The starting design was a 121-residue nanobody set against a DUF2288 domain-containing protein from Pseudomonadota, with all three of its CDR loops touching the target.

Target sequence: MNGTETPGEIYRAKINLETAQIAWKELQRFFAGGKALMVSADLDLVEVAFQISEDNAAQVQQWMVAGKLAKVTDQQAASWFEADAMVWAVVVSPWVLVQYSGRLQ

Starting nanobody: QLQLVESGGGLVQAGGSMRLSCAASGTISNYLMGWHRQAPGKQRELVARILGDATAYDDSVKGRFTISRDNTKNTVYLQMNSLKVEDTAVYYCAASDVRDDFSYNGDYDYWGQGTQVTVSS

Folding the sequences together gives this model.
């Protein structure tokens, strides 16, 4: 054992390994069930997943009031579906967190 | 079925203060609450939001406006200080049922009818 791997560091690494790029169309069951969450492109997806998994309500509320964490809207979902978009995704049961970072300026 | 009723608007001189109230017909403790405003000929814009203890403000009102809530009265407030003519607008209260299941989706579920704020020079 060394002092460089705390339990939080280990869990973040697990989340990172489980994070994948996937076509939005493959996530329709999560979206239909109201379980797809949009994560703003300026946040670290792994860190957001970690804080949700740790039930850090204060941090989650801050992201929500800032508009950086929310359910995927019908309008956004339709846009990504039409474009056959790829998103970064990770499951924090029962949620899938998705992050689209291919947006043009 | 949450109903929202704004009050407290009116005419005020620039530099003055005014407090808006948004009375809800039911419990608001688990709602994301917001104030928006719309000036003539402009799009509705966010002013402030509150969820639990977390707040967010549009840059144009930071330091001048304060959003707060009283869960026992099911009421949200907007304290507006150092008012400017540019703050003239209809102010709307809005609510989204959120939180434990992340139901907020960027759109509000309920809107009030609005209250006019007019700032004269």
């Amino acid at each position: 054992m060394n002092g460089t791997e705390t339990p939080g560091e280990i869990y973040r690494a697990k989340i990172n390994l489980e994070t994948a790029q996937i076509a939005w169309k493959e996530l329709q069951r999560f979206f239909a069930g109201g379980k797809a969450l949009m994560v703003s492109a300026d946040l670290d997806l792994v860190e957001v997943a970690f804080q949700i998994s740790e039930d850090n309500a204060a941090q989650v509320q801050q992201w929500m009031v800032a508009g950086k964490l929310a359910k995927v809207t019908d309008q956004q979902a339709a846009s990504w579906f039409e474009a056959d978009a790829m998103v970064w995704a990770v499951v924090v049961s029962p949620w899938v967190l998705v992050q689209y970072s291919g947006r043009l300026q | 079925q949450l109903q929202l009723v704004e009050s407290g608007g009116g005419l005020v001189q620039a530099g003055g203060s005014m407090r808006l109230s948004c009375a809800a017909s039911g419990t608001i403790s688990n709602y994301l609450m917001g104030w928006h405003r719309q000036a003539p000929g402009k799009q509705r814009e966010l002013v402030a939001r509150i969820l639990g203890d977390a707040t967010a403000y549009d840059d144009s009102v930071k330091g001048r406006f304060t959003i707060s809530r009283d869960n026992t009265k099911n009421t949200v407030y907007l304290q507006m200080n150092s008012l400017k003519v540019e703050d003239t607008a209809v102010y709307y209260c809005a609510a989204s049922d959120v939180r434990d299941d992340f139901s907020y989706n960027g759109d509000y579920d309920y809107w009030g009818q609005g209250t006019q704020v007019t700032v004269s020079s």

With each chain numbered sequentially, the binder's L32 in CDR1 and R49, A54 and A56 in CDR2 surrounded V65 on a target helix, and R49 also hydrogen-bonded to that valine's backbone. Along the same helix, binder A54 met Q61 and Q62, and binder L51 met Q61 and M64. In CDR3, V98 lay against target M64, D101 against target W95 and Y104 against target A70, while F102 sat among the target's hydrophobic L37, V60, M64, L69 and W95. All structures and mutational effects here were inferred from computational predictions, not measured.

The first mutant changed the binder's N to W at position 105, and it ranked higher than the start. The asparagine had only grazed target K71 and T73, whereas the broad indole rested on A66 and G67. Binder S103 gained a backbone-to-backbone hydrogen bond with target K71, and binder Y104 gained contact with K71 and V72. This closer seating of CDR3 apparently outweighed losing the L32 contact and R49 hydrogen bond at target V65. The mutant became the template, the design on which further mutations were made.

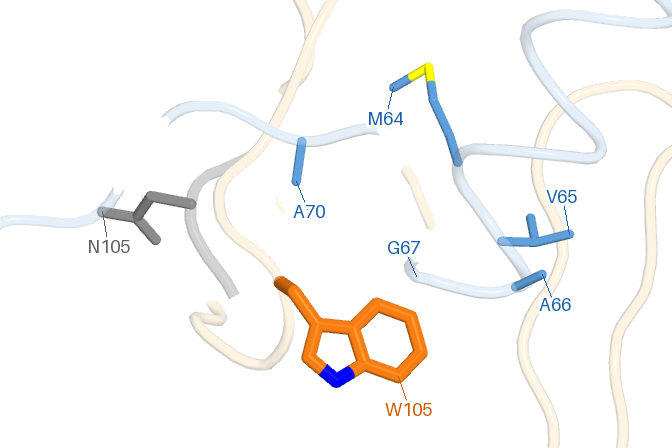
N to W at position 105 near target A66 and G67, with the old binder laid onto the new pose, the old side chain gray, the new one orange and target residues blue. Throughout, dashed lines are the polar contacts of just the one model drawn; only those that persist from model to model count as bonds in the text.

Combining L to I at position 32 with A to Y at position 56 was predicted to weaken binding. I32 reached target V65, Y56 covered both V65 and A66, and R49 recovered its hydrogen bond. However, binder W105 gave up target A66 and touched A70 instead. The two aromatic side chains may have competed for A66. The template was kept.

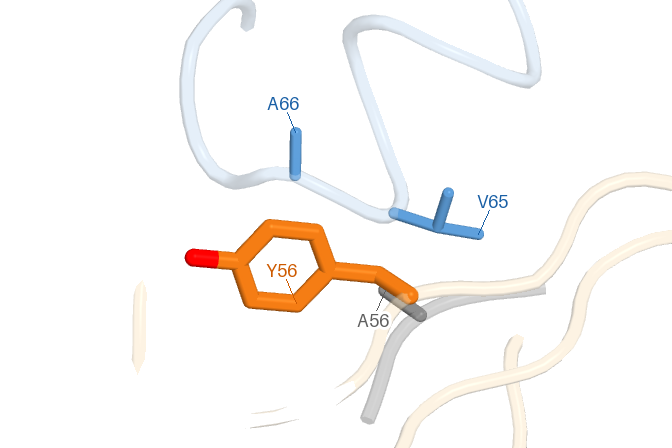
A to Y at position 56, beside target V65 and A66.

A mutant with I to V at position 50, L to K at position 51 and S to R at position 103 ranked far lower. It could not be placed reliably on the target. In the template, I50 hardly met the target, L51 lay against target Q61 and M64, and S103 bonded to the backbone of target K71. Charge beside the methionine, or arginine near that lysine, could have been unfavorable.

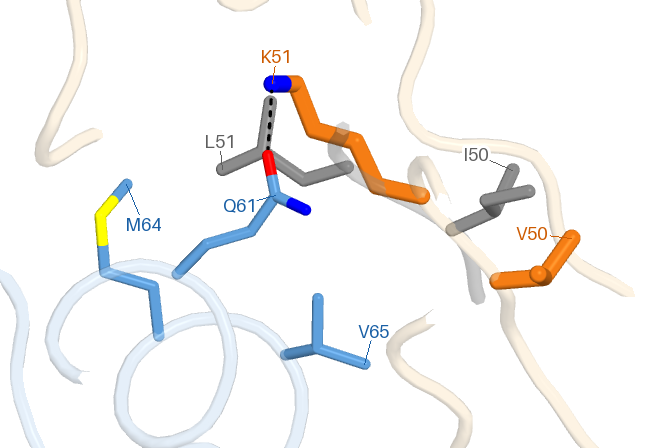
L to K at position 51 and I to V at position 50, with target Q61, M64 and V65.

On its own, A to T at position 54 was predicted to be strongly deleterious. The alanine's methyl group had fitted against target Q61, Q62 and V65, and with threonine no dependable pose emerged. This close approach to the helix probably left little room for a branched, more polar side chain.

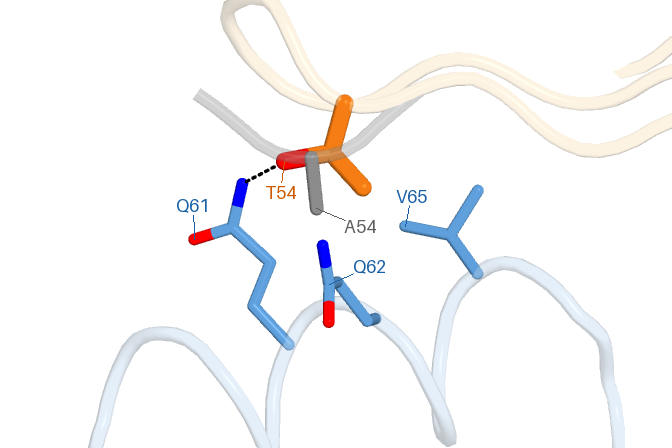
A to T at position 54, among target Q61, Q62 and V65.

Pairing L to I at position 32 with Y to R at position 104 gave a mutant predicted to bind much worse. Its placement was uncertain. L32 had only brushed target M64, but Y104 had lain along target K71, V72 and T73. Trading that ring for a positive charge beside a lysine was a plausible cause, although it was not tested alone.

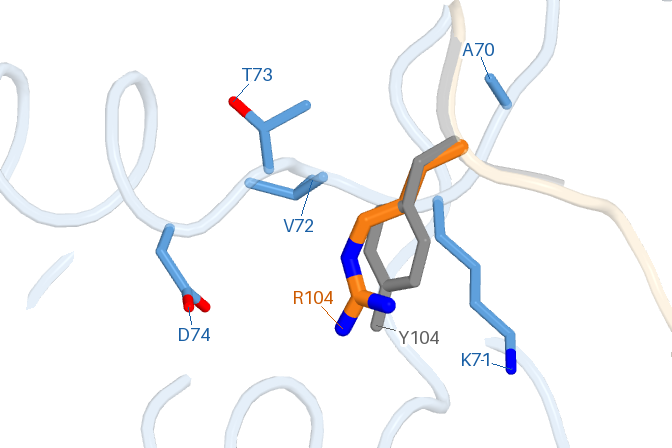
Y to R at position 104, alongside target A70 through D74.

Three aromatic mutations, R to Y at position 49, F to W at position 102 and W to Y at position 105, together ranked far below the template. The old residues had touched target V65, the hydrophobic patch around L37, and A66 and G67, respectively. Tryptophan may have been too bulky for the patch, but without a trustworthy structure or separate mutants the cause stayed open.

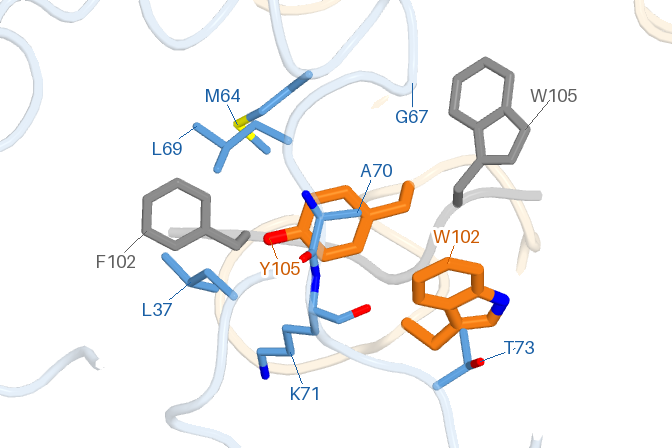
F to W at position 102 and W to Y at position 105, laid onto the earlier pose near target L37, M64, G67 and L69.

Binding was predicted to weaken sharply with L to I at position 51, D to S at position 100 and F to L at position 102. No clear binding arrangement was found. Serine could not preserve the salt bridge from D100 to target K71, leucine offered the hydrophobic patch less surface than F102, and isoleucine altered the shape facing target Q61 and M64. Any of these might have mattered.

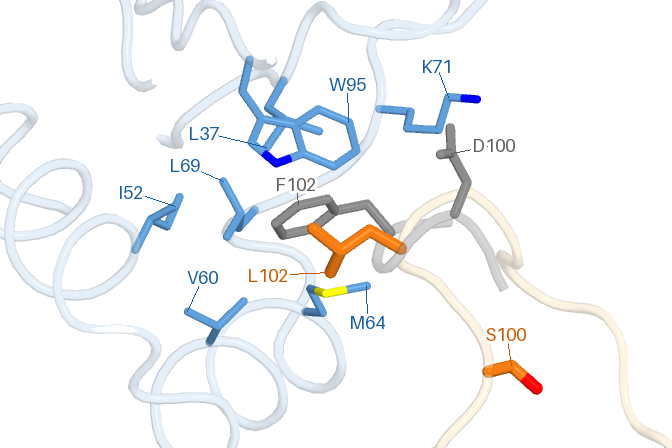
F to L at position 102 and D to S at position 100, with target L37, M64, L69, K71 and W95.

The combination of A to V at position 54, T to S at position 55 and Y to F at position 104 ranked much lower. Its contacts could not be assigned reliably. T55 had been marginal to the interface, and phenylalanine retained the ring that had met target K71 through T73. Valine resembles threonine in shape, so crowding at position 54 was again a reasonable suspect, though the lost tyrosine hydroxyl could have contributed.

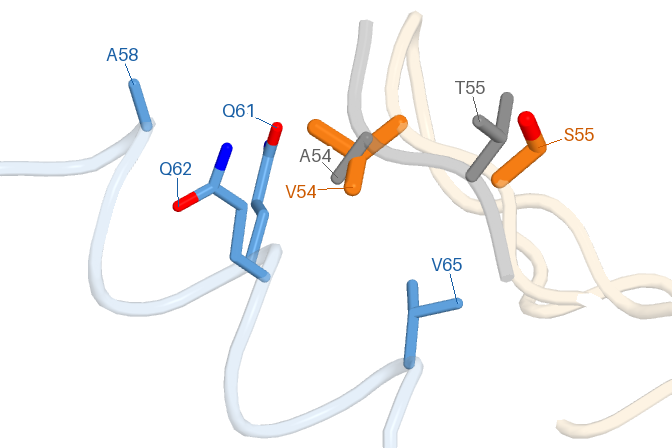
A to V at position 54 and T to S at position 55, facing target Q61, Q62 and V65.

A mutant carrying A to Y at position 56, S to E at position 96 and W to N at position 105 was predicted to bind better. Y56 extended the alanine's contact with target V65 to A66, the restored N105 touched G67 but not A66, and position 96 made no consistent contact before or after. Tyrosine may have covered the helix more usefully once W105 no longer competed there, although no mutation was isolated. This became the template.

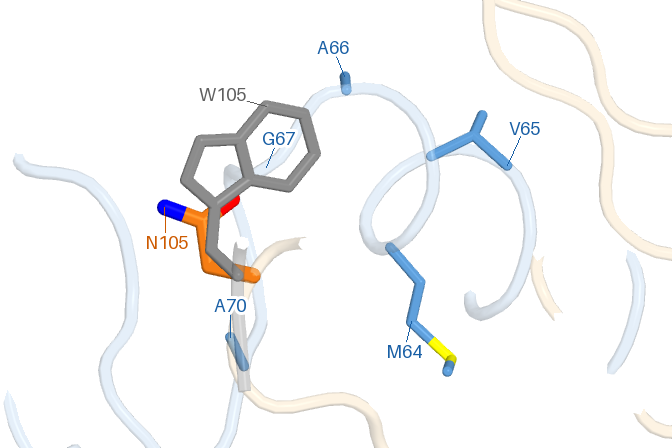
W to N at position 105, near target V65, A66 and G67.

Changing L to Y at position 32 was predicted to weaken binding greatly. The leucine had only skimmed target M64, yet the tyrosine mutant had no well-defined pose. A lightly contacting position can still be short of space, and the large ring perhaps did not fit beside the helix.

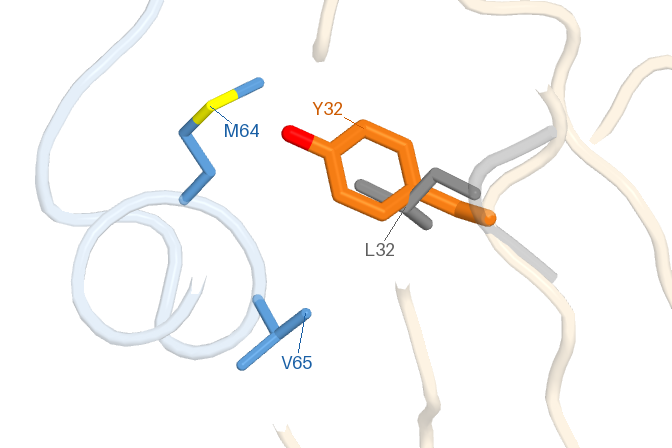
L to Y at position 32, next to target M64 and V65.

Together, D to W at position 101, S to W at position 103 and N to Q at position 105 were predicted to be highly deleterious. W101 found no stable partner, and Q105 lost the contact with target G67. Position 103, previously bonded to the backbone of target K71, now put its indole on L37, M64 and L69, all of which binder F102 lost. Displacing the phenylalanine probably cost more than the tryptophan supplied.

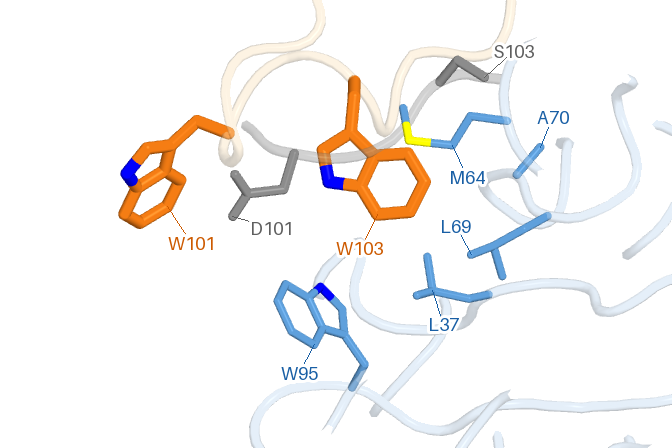
S to W at position 103 and D to W at position 101, with target L37, M64, L69 and W95.

The pair of L to I at position 32 and S to W at position 103 was predicted to be beneficial. I32 settled against target V65, where leucine had offered only a glancing touch on M64. W103 kept the hydrogen bond to target K71, which uses only backbone atoms, and this time F102 stayed in place. Better hydrophobic cover of V65 may have helped, but the two contributions could not be separated. Both mutations entered the template.

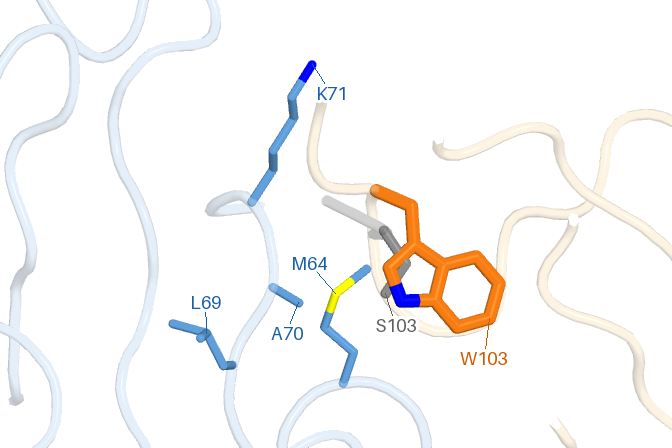
S to W at position 103, near target M64, L69, A70 and K71.

With V to I at position 98 and F to L at position 102, the design ranked far lower. I98 still touched target M64, but L102 had no lasting hold on the target and the binder shifted. I32 left target V65, and target K71 lost both its salt bridge to D101 and its backbone bond to W103. These wider losses suggested that the phenyl ring had anchored the pose.

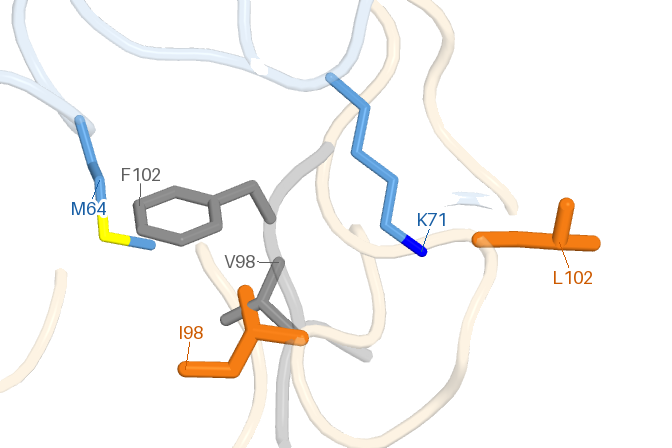
F to L at position 102 and V to I at position 98 near target M64 and K71, with the old binder laid onto the new pose.

Much worse binding was predicted for L to W at position 51, D to L at position 53 and T to F at position 55. No credible complex resulted. Of the old residues, only L51 had made substantial contact, with target Q61 and M64. The added hydrophobic bulk may have crowded the helix or distorted CDR2.

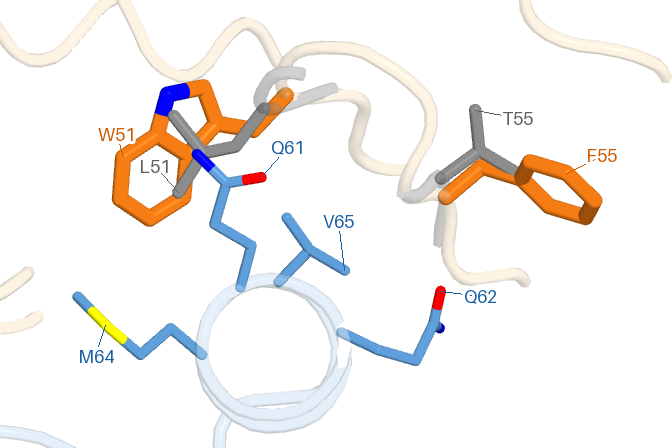
L to W at position 51 and T to F at position 55, facing target Q61, Q62, M64 and V65.

Mutating R to L at position 49 and A to M at position 54 produced a far lower ranking. The pose was unresolved, but leucine's side chain could not donate the hydrogen bond that R49 had made to the backbone of target V65. Methionine was also probably too long for the alanine's place against target Q61, Q62 and V65.

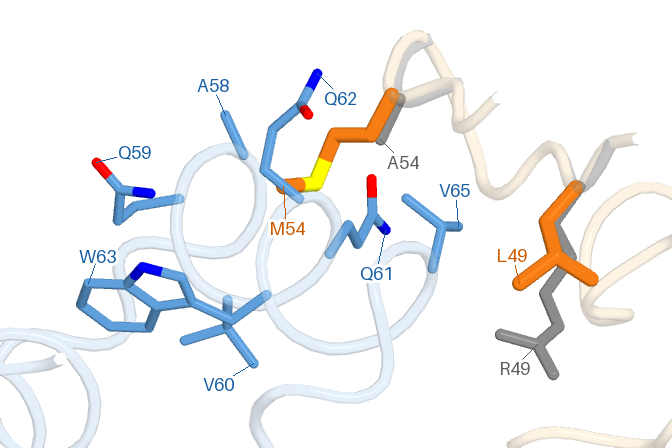
A to M at position 54 and R to L at position 49, laid onto the earlier pose near target Q61, Q62 and V65.

The single mutation of L to T at position 51 was predicted to be severely deleterious. Leucine had covered target Q61 and M64, while the threonine mutant found no convincing position on the target. A shorter, more polar side chain presumably made a poor partner for the methionine.

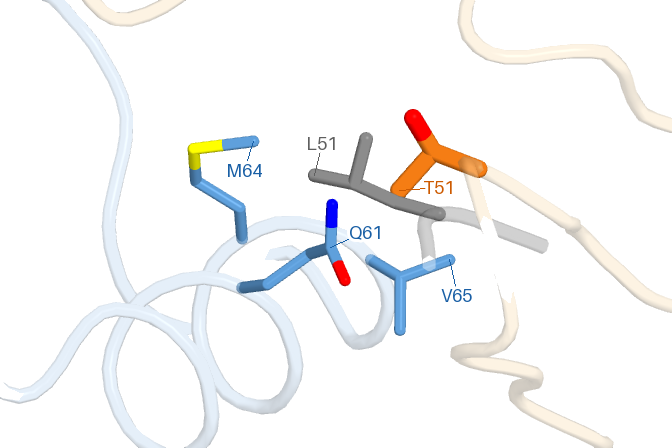
L to T at position 51, beside target Q61, M64 and V65.

A mutant joining A to F at position 54 with F to L at position 102 was predicted to bind far worse. F54 kept target Q61 and Q62 but exchanged V65 for A58, and L102 left the hydrophobic patch for target K71, which lost its salt bridge to D101. New contacts from L51 to target V65 and from W103 to target M64 and A70 evidently did not compensate. Leucine again appeared unable to stand in for the ring.

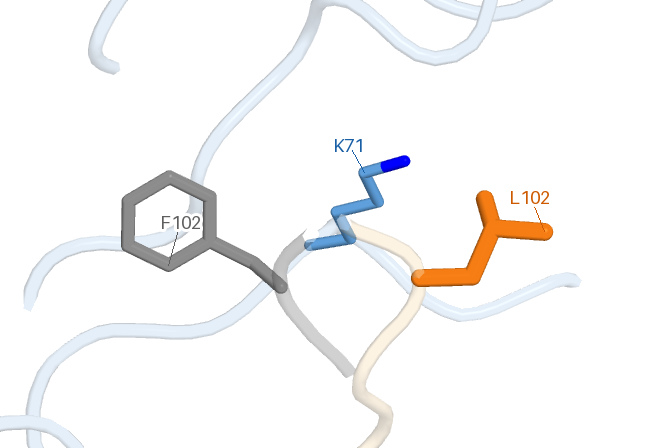
F to L at position 102 near target K71, with the old binder laid onto the new pose.

Changing L to V at position 51 ranked lower than the template. Valine kept target Q61 and touched V65, but no longer reached M64. The penalty was milder than with the similarly shaped threonine, suggesting that both nonpolar character and leucine's reach mattered.

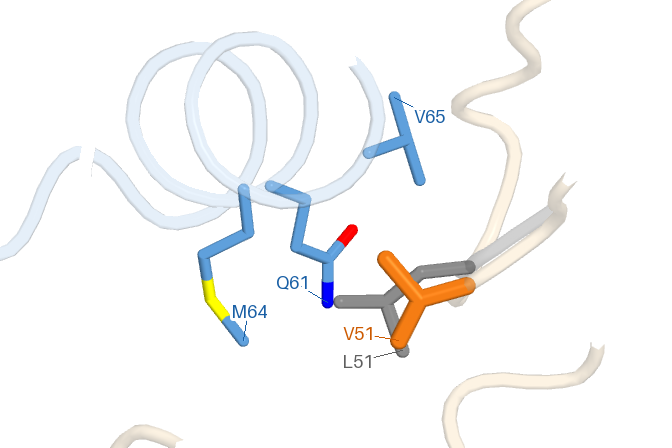
L to V at position 51, with target Q61, M64 and V65.

The best design overall therefore carried L to I at position 32, A to Y at position 56, S to E at position 96 and S to W at position 103, with position 105 back at its original asparagine. It ranked far higher than the start, and its interface was predicted with confidence.

Final nanobody: QLQLVESGGGLVQAGGSMRLSCAASGTISNYIMGWHRQAPGKQRELVARILGDATYYDDSVKGRFTISRDNTKNTVYLQMNSLKVEDTAVYYCAAEDVRDDFWYNGDYDYWGQGTQVTVSS

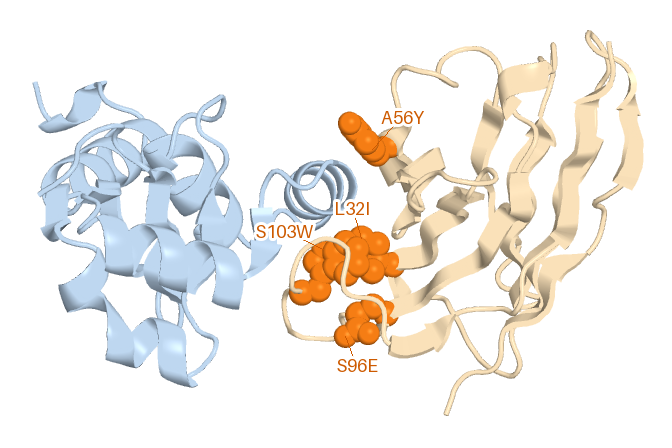
The whole final complex, with the target pale blue, the binder pale orange and side chains that differ from the start as orange spheres.

On the target's helix, the predictions favored a close, largely nonpolar fit. Binder I32, R49, A54 and Y56 enclosed target V65, with R49 bonding to its backbone and Y56 extending to A66, while binder L51 and V98 covered target M64. Single mutations gave the clearest guidance: keep alanine at position 54, prefer leucine to shorter side chains at 51, and avoid tyrosine at 32. I32 and Y56 were favored only within combinations, and not when added together alongside W105.

In CDR3, the predictions favored phenylalanine at position 102 in the target's hydrophobic patch, an acidic residue at 101 and a backbone bond at 103 for target K71, and tyrosine at 104 along target K71 through T73. Binder E96 had no evident interface role. Every mutant that replaced or displaced F102 ranked far lower, although each carried other mutations too. The changes to avoid, on these predictions, were disturbing that ring, adding bulk at positions 51 through 55 and, more tentatively, placing positive charge beside target K71.